# A nanobody against a Synergistales cell division protein

The target is a cell division protein from Synergistales, or possibly one domain of it. Its binding site combines largely hydrophobic strands with neighbouring helices and loops.

Target sequence: MKNPGSDHRAIVLGEQIFVDLWALLGFEGVVCEDPSSVGEILKTLLDGSVSLVVVEEGWFEKVPEFVRNRLSKMQKPVWVAFPGLKSSLG

Starting nanobody: QVQLVESGGGSVQAGGSLRLSCVASGDTSSILVAGWFRQAPGKEREGVAALLTREGGTYYADSVKGRFTVSLDNAKNTVYLQMNSLKPEDTALYYCAALAPLSGDSSGGGKSPYWGQGTQVTVSA

This is the structural model for those sequences.
Amino acid sequence: MKNPGSDHRAIVLGEQIFVDLWALLGFEGVVCEDPSSVGEILKTLLDGSVSLVVVEEGWFEKVPEFVRNRLSKMQKPVWVAFPGLKSSLG
Amino acid sequence: QVQLVESGGGSVQAGGSLRLSCVASGDTSSILVAGWFRQAPGKEREGVAALLTREGGTYYADSVKGRFTVSLDNAKNTVYLQMNSLKPEDTALYYCAALAPLSGDSSGGGKSPYWGQGTQVTVSA
């Protein structure tokens, strides 16, 4: 079944462990273990149907700076960072 | 930096209700994702409920659908989890998250919320 106004998908992107945390809620997940490879999947994320991308903060910091800067300025999808599962110091 | 403080946990009998609160402080002007997660002893942390504030979409784990409701009061920067018809298997430490966008001049790294300390929910038979 296709949603009317199909440009509001929310995606969780990152390592399998992070994606699994959100997948139990029913979020659509995309696994990308190596942040430097995110460019290979950007066309899938930037097709106009995705409105929000959730990433883990530590994973996103490892995305190449040029790419990271572009993504963080986007209005659609908007990118948000979730803190890592390791939080003992923060 | 954003700080999250969970409250509202406690002990109840099965069938009872609790409302958890998660107050976000700091630079919280635009929360786009609000969520609740839980971890029972000896189990992995799991997602419980999430809300996408811009679209109003809500997500729930199958085990809590129809019993739990997530909501956000933007005026108070507070995320709620209303838990009804509680069961012993809902016993866990509950954590919240409230996420703001990375867009704009402020770096998301230093201002992204971390896991809070959690609030304990114990449901007795």
């Amino acid at each position: 079944m296709k949603n009317p106004g199909s440009d509001h998908r929310a995606i969780v992107l990152g390592e399998q462990i992070f994606v699994d945390l959100w997948a139990l809620l029913g979020f659509e997940g995309v696994v990308c273990e190596d942040p430097s490879s995110v460019g290979e999947i950007l066309k899938t994320l930037l097709d106009g149907s995705v409105s929000l991308v959730v990433v883990e903060e530590g994973w996103f910091e490892k995305v190449p700076e040029f790419v990271r800067n572009r993504l963080s300025k986007m209005q659609k999808p908007v990118w948000v960072a979730f803190p890592g599962l390791k939080s003992s110091l923060g | 930096q954003v700080q999250l403080v969970e409250s509202g946990g406690g002990s109840v009998q099965a069938g009872g209700s609790l409302r958890l609160s998660c107050v976000a402080s700091g630079d919280t002007s635009s929360i786009l994702v609000a969520g609740w997660f839980r971890q029972a002893p000896g189990k992995e942390r799991e997602g419980v409920a999430a809300l996408l504030t811009r679209e109003g979409g809500t997500y729930y784990a199958d085990s809590v659908k129809g019993r739990f409701t997530v909501s956000l009061d933007n005026a108070k920067n507070t995320v709620y989890l209303q838990m009804n018809s509680l069961k012993p298997e809902d016993t866990a430490l509950y954590y919240c998250a409230a996420l703001a966008p990375l867009s704009g001049d402020s770096s998301g790294g230093g201002k992204s919320p971390y896991w809070g300390q959690g609030t304990q929910v114990t449901v007795s038979a």

All structures and binding outcomes here are computed, with no measured affinities behind them. Residues are numbered sequentially along each chain, not by an antibody scheme, and belong to the nanobody unless assigned to the target.

Initially, CDR3 lies against the target strand around Trp79, while CDR2 meets the target's His8 and its Leu25 to Phe27 stretch. Each variant is compared with the baseline, the best design so far.

## The CDR3 and CDR2 loops

With p.Lys111Leu and p.Pro113Leu together, predicted affinity falls sharply. Lys111 has no consistent target contact and Pro113 only grazes the target's Pro83, yet the variant cannot be placed reliably on the target. Removing a charge and a rigid proline may disturb CDR3.

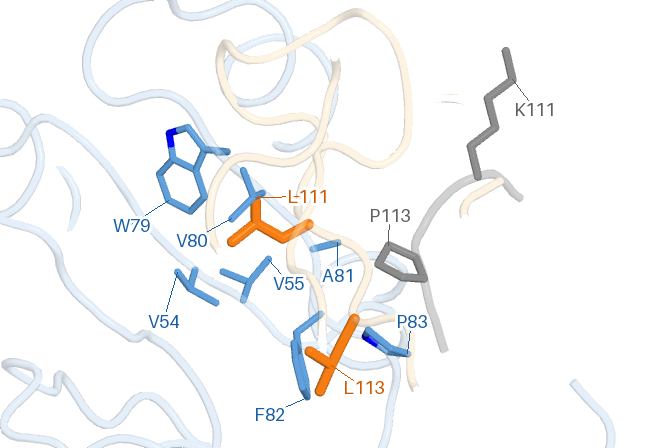
p.Lys111Leu and p.Pro113Leu, overlaid on the earlier pose near target Phe82 and Pro83, with old side chains gray, new ones orange and target residues blue. Here and below, any dashes link polar atoms that lie close in one sampled model; the description keeps to bonds found in a majority of the models.

The pair p.Gly57Arg and p.Ser103Phe scores far above the baseline and replaces it. In CDR2, Arg57 hydrogen-bonds to the backbone of the target's His8, where glycine made no lasting contact. In CDR3, Ser103 only brushed the target's Ser72, whereas Phe103 packs against target Phe60, Leu71, Ser72 and Trp79. An aromatic ring plausibly suits this greasy patch, though either mutation could contribute.

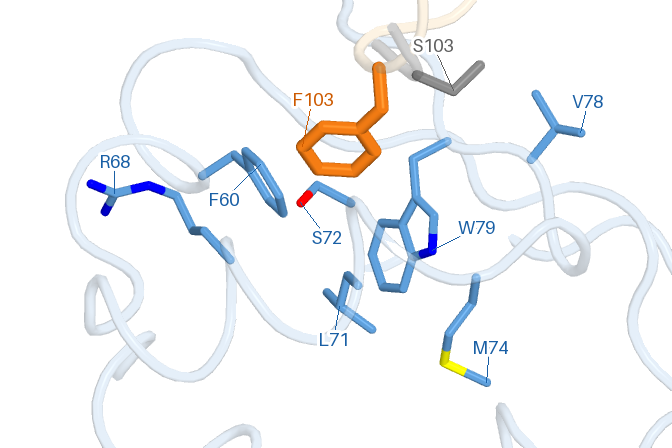
p.Ser103Phe beside target Phe60, Leu71, Ser72 and Trp79.

Predicted binding is weaker with p.Tyr59Arg. Tyr59 in CDR2 rests on the target's Leu25, Gly26 and Phe27. Arginine keeps Leu25 and Phe27 and hydrogen-bonds to the Gly26 backbone, but a flexible, charged chain probably covers this surface less well than a ring.

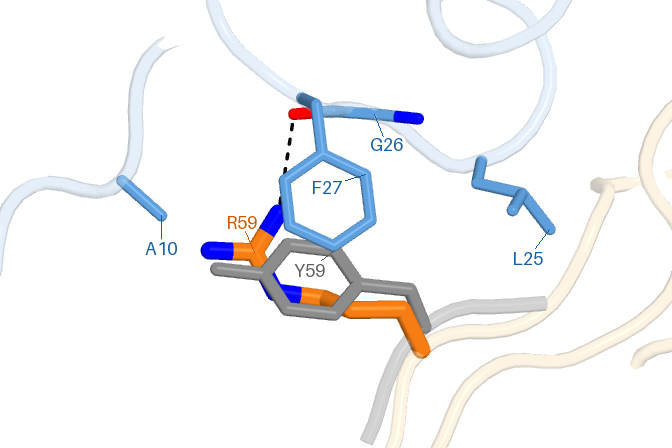
p.Tyr59Arg beside target Leu25, Gly26 and Phe27.

Combining p.Glu55Tyr with p.Phe103Gly brings a large fall in predicted affinity. In CDR2, Tyr55 packs against the target's His8 and Ser51, which glutamate only skimmed. Gly103 makes a backbone hydrogen bond with target Ser72, and Leu102 now touches that serine too. These gains apparently cannot replace the ring's hydrophobic packing, although tyrosine may carry its own cost.

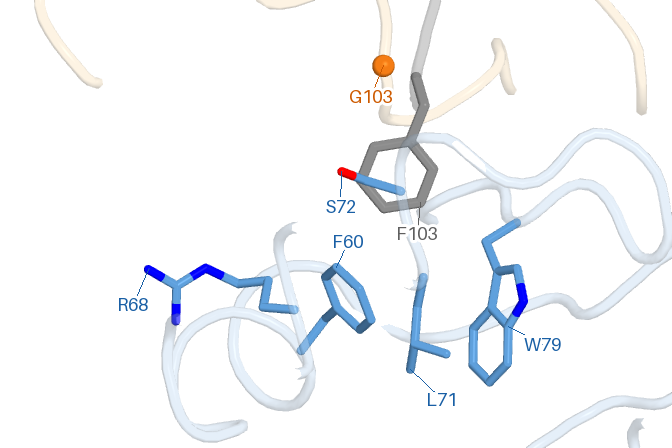
p.Phe103Gly with target Phe60, Leu71, Ser72 and Trp79.

The p.Arg57Pro variant scores far below the baseline. Proline touches the target's His8 but cannot donate the hydrogen bond arginine made. Val33 also loses target Trp22, and the nanobody's Leu52 loses target Phe27, suggesting that proline's constrained backbone shifts the surrounding interface.

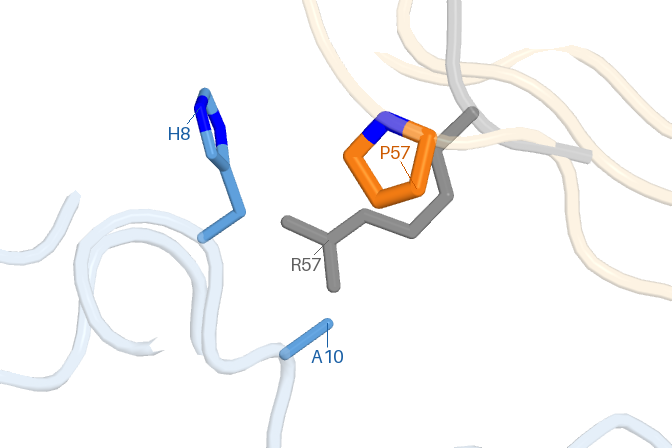
p.Arg57Pro near target His8 and Ala10.

Making p.Ala50Tyr alongside p.Tyr59Thr leaves predicted binding much weaker, with no dependable pose. Ala50 in CDR2 sits just within reach of the target's Trp22, Leu25 and Phe27, so tyrosine may crowd them. Threonine meanwhile removes the ring lying over target Leu25 to Phe27. Either could be responsible.

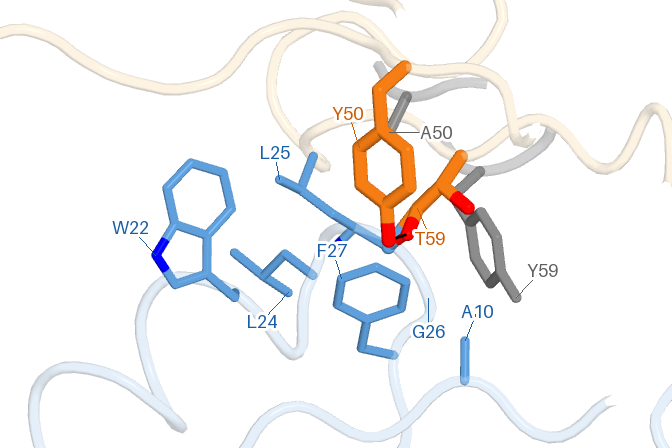
p.Ala50Tyr and p.Tyr59Thr near target Trp22, Leu25 and Phe27.

## Around the target's strands

Predicted affinity rises with p.Leu32Val in CDR1, and this variant becomes the baseline. Leucine touched the target's Val78 and Val80, while valine keeps only Val78. Glu55 gains a hydrogen bond to target Ser51, but Val33, Phe37 and Leu52 lose their respective contacts with target Trp22, Leu21 and Phe27. The contacts do not readily explain the gain; perhaps the shorter side chain seats the loop more comfortably.

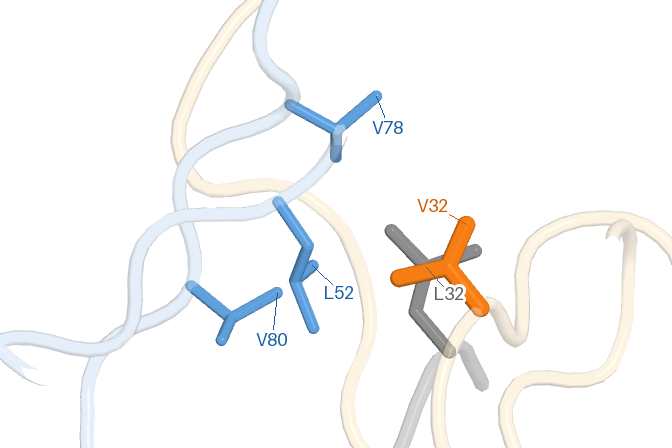
p.Leu32Val beside target Leu52, Val78 and Val80.

Together, p.Leu102Val and p.Phe103Gln weaken predicted binding greatly. Val102 retains leucine's packing on the target's Phe60, Trp79, Val80 and Ala81 and its backbone bond with Trp79, and adds Ser72. Polar Gln103, however, scarcely reaches target Phe60 and Ser72. Gly104 gains a hydrogen bond to that serine, while Val32 loses target Val78. The missing ring is the likelier cause, though not isolated here.

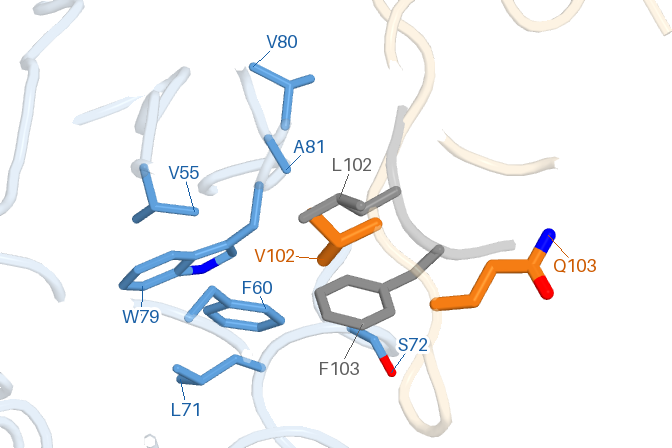
p.Leu102Val and p.Phe103Gln among target Phe60, Leu71, Trp79 and Val80.

The mutation p.Glu55Gln leaves predicted affinity about level, and the baseline keeps glutamate. Both side chains hydrogen-bond to the target's Ser51, so the negative charge seems dispensable.

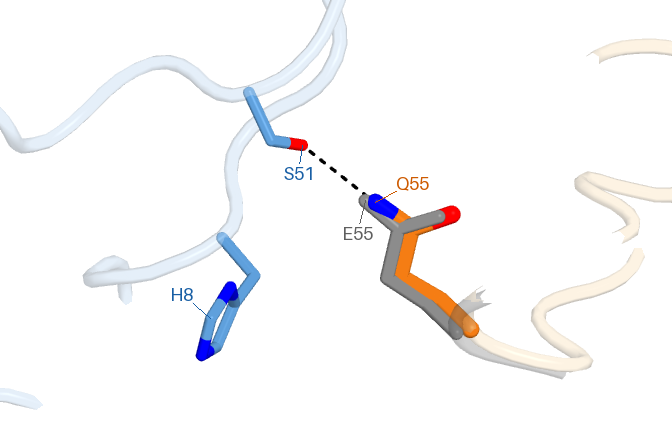
p.Glu55Gln next to target His8 and Ser51.

With p.Pro101Trp, predicted affinity falls steeply. Pro101 in CDR3 packs on the target's Val78, and tryptophan keeps that contact while adding Trp79. Contacts alone would not suggest a loss. Proline may brace the loop so that neighbouring Leu102 can pair with the target strand.

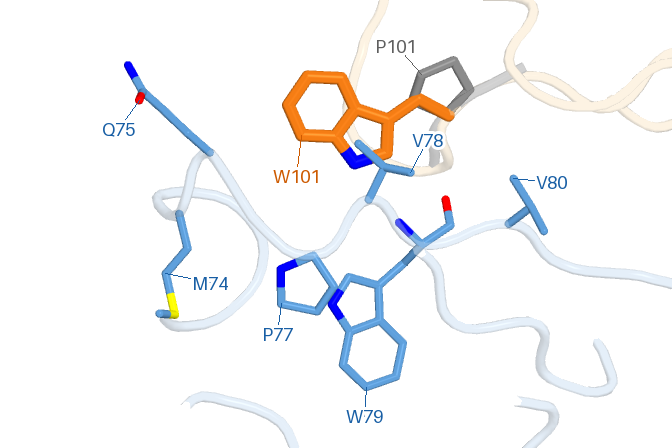
p.Pro101Trp beside target Val78 and Trp79.

A variant carrying p.Glu55Gln and p.Phe103Asn scores below the baseline. Gln55 preserves the bond to the target's Ser51, and the nanobody's Leu52 regains target Phe27, but Asn103 trades the whole hydrophobic patch for a faint touch on target Ser72. Since p.Glu55Gln alone is neutral, the loss points to position 103.

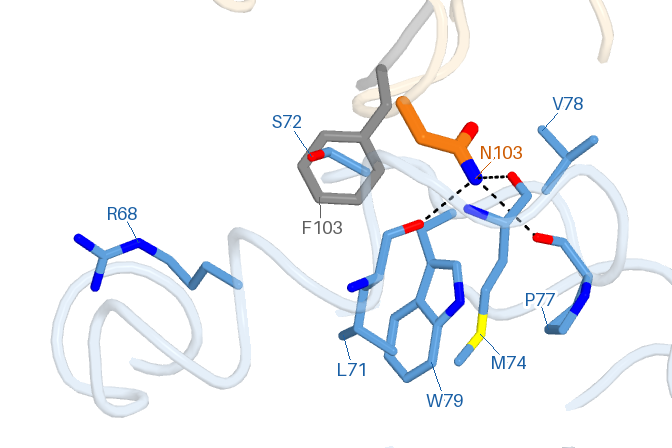
p.Phe103Asn near target Leu71, Ser72 and Trp79.

## Along CDR3

Predicted binding is essentially unchanged by p.Ser112Thr, which is not adopted. Serine grazes the target's Glu57 and threonine grazes its Ala81, so the added methyl seems to find little to grip.

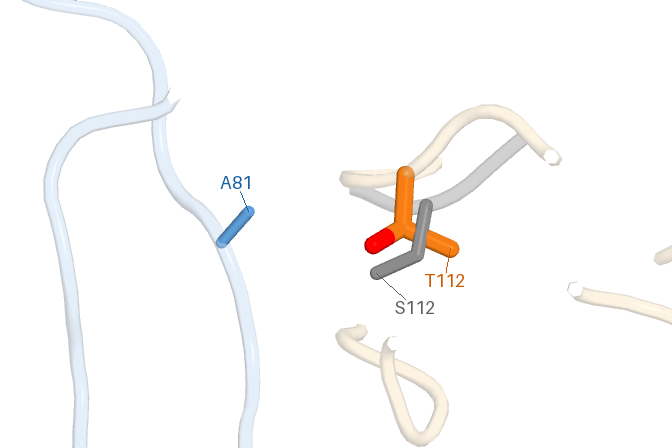
p.Ser112Thr near target Ala81.

Pairing p.Phe103Ser with p.Asp105Gly lowers predicted affinity. Ser103 hardly touches the target's Ser72. Gly105 hydrogen-bonds to that serine through its backbone, where aspartate had no stable partner. Leu102 also reaches it, and Ser107 bonds to target Glu61, while Arg57 stops packing on target His8. Once more, new polar contacts do not appear to repay the lost ring.

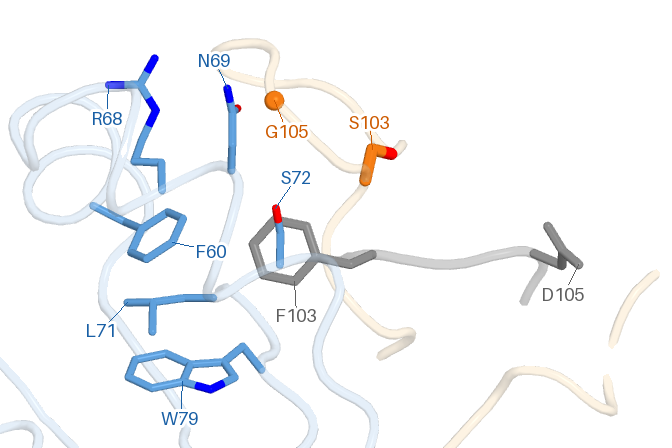
p.Phe103Ser and p.Asp105Gly near target Phe60, Ser72 and Trp79.

On its own, p.Pro113Met scores below the baseline. Both proline and methionine pack on the target's Phe82 and Pro83, so contacts leave the result unexplained. Proline's stiffness may matter, which would also fit the earlier variant with leucine here.

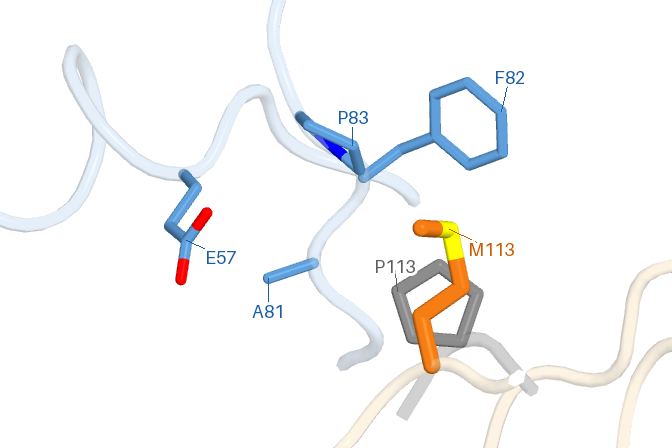
p.Pro113Met beside target Phe82 and Pro83.

## The Phe27 and Trp79 sides of the site

Predicted binding is stronger with p.Val33Leu and p.Leu52Met, and both enter the baseline. In CDR1, Val33 touched only the target's Leu52, whereas Leu33 also reaches its Trp22 and Phe27. In CDR2, Met52 keeps target Leu52 and adds Ala10, although framework residue Phe37 loses target Trp22. Longer nonpolar side chains probably fill this hydrophobic area better, but their separate shares are unknown.

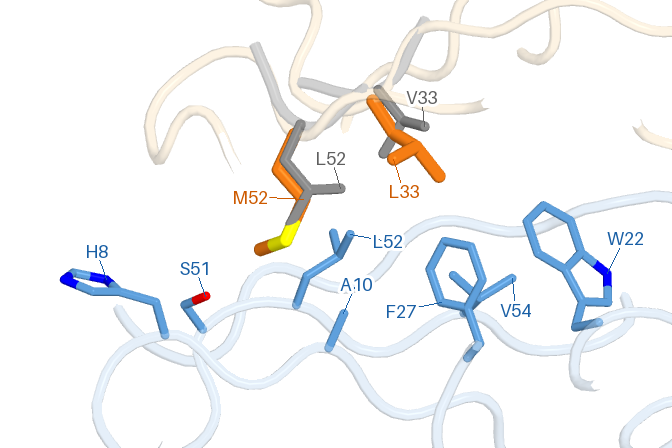
p.Val33Leu and p.Leu52Met among target Ala10, Trp22, Phe27 and Leu52.

The combination of p.Tyr59Ser and p.Leu102Arg scores far below the baseline and yields no trustworthy pose. Serine removes the ring that lay on the target's Gly26 and Phe27. Arginine brings a charge to where leucine nestled among target Phe60, Trp79, Val80 and Ala81. Both could plausibly hurt.

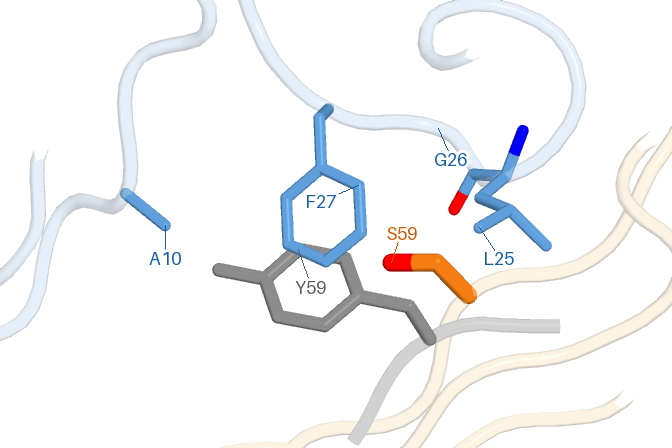
p.Tyr59Ser near target Leu25, Gly26 and Phe27.

Predicted affinity falls when p.Tyr59Arg accompanies p.Phe103Gly. Arg59 keeps tyrosine's contacts with the target's Gly26 and Phe27 and adds a bond to the Gly26 backbone, but Arg57 loses its bond to target His8. Gly103 gives up the hydrophobic patch and merely brushes target Ser72, which Leu102 now contacts. The result fits earlier losses on replacing either ring.

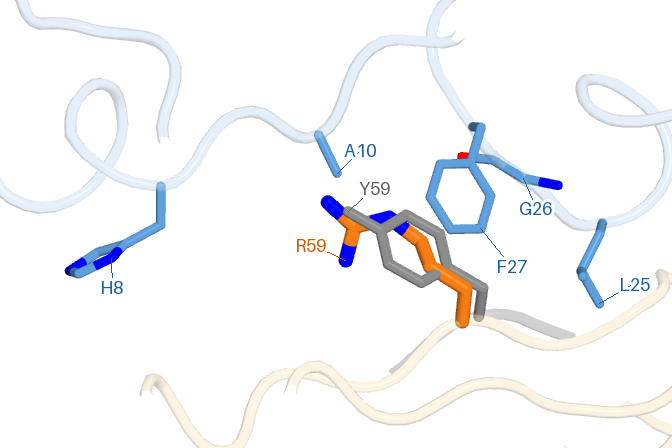
p.Tyr59Arg with target His8, Gly26 and Phe27.

With p.Leu33His and p.Ser112Asn, predicted binding is far weaker. His33 keeps the target's Phe27 and Leu52 but loses Trp22, and Ala50 loses target Phe27. Asn112 packs on target Val80 and Phe82 and hydrogen-bonds to the backbone of Ala81, which serine only grazed. Burying polar groups against nonpolar surfaces may be costly at either position.

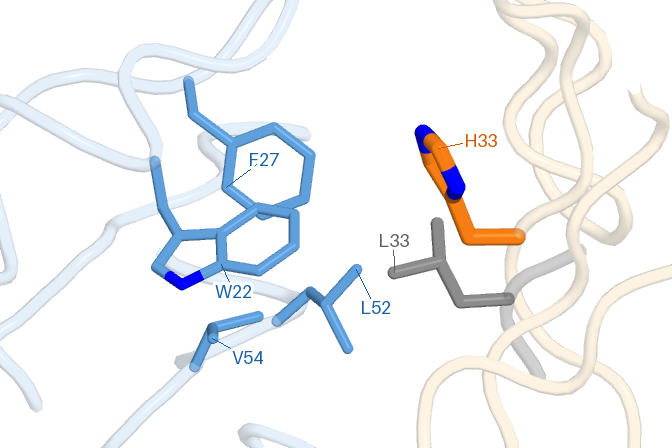
p.Leu33His among target Trp22, Phe27 and Leu52.

Introducing p.Arg57Gln with p.Leu102Trp scores about the same as the baseline, which stays. Gln57 loses arginine's bonds to the backbone of the target's Gly5 and His8. Trp102 keeps the backbone pairing with target Trp79 and its packing on Phe60, Trp79 and Ala81, trading Val80 for Glu57 and Glu61. Phe103 additionally reaches target Arg68. A gain may offset a loss, or both mutations may matter little.

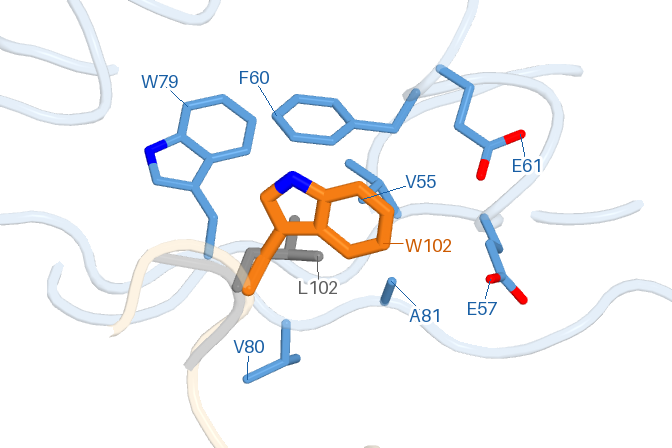
p.Leu102Trp among target Glu57, Phe60, Glu61 and Trp79.

## The whole interface

The best design carries p.Leu32Val, p.Val33Leu, p.Leu52Met, p.Gly57Arg and p.Ser103Phe. Its predicted binding is far stronger than the starting nanobody's, and its interface is modelled with confidence.

Final nanobody: QVQLVESGGGSVQAGGSLRLSCVASGDTSSIVLAGWFRQAPGKEREGVAALMTREGRTYYADSVKGRFTVSLDNAKNTVYLQMNSLKPEDTALYYCAALAPLFGDSSGGGKSPYWGQGTQVTVSA

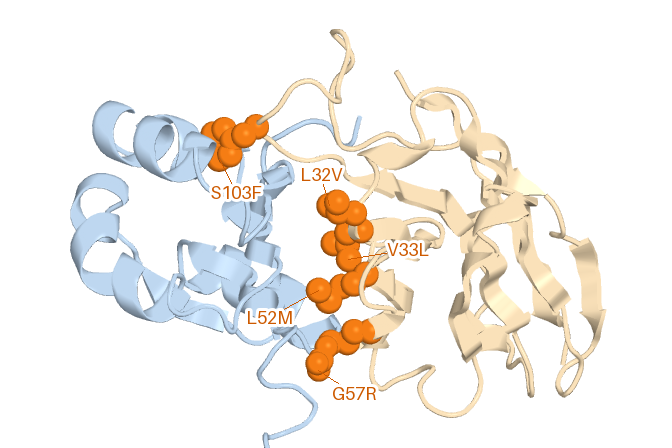
The final complex, with the target pale blue, the nanobody pale orange and side chains that differ from the start as orange spheres.

The predictions favor a hydrophobic CDR3 anchor: phenylalanine at 103 against the target's Phe60, Leu71, Ser72 and Trp79, and a large nonpolar residue at 102, whose backbone pairs with target Trp79. Proline is preferred at 101 and 113. Phe37, Leu99 and Trp115 surround target Phe82, though none was varied.

Across the site, they favor compact valine at 32, leucine at 33 with methionine at 52 around the target's Leu52, and tyrosine at 59 over target Gly26 and Phe27. At the polar edge, glutamate or glutamine at 55 can bond to target Ser51, while arginine at 57 reaches the target's N-terminal backbone, though its own contribution is uncertain.

They disfavor small or polar residues at 103, arginine at 59, proline at 57 and replacing either of those CDR3 prolines. Polar groups at 33 or 102 and bulk at 50 are suspect, but were tested only in pairs. On this target, extra hydrogen bonds generally do not make up for lost hydrophobic packing in the predictions.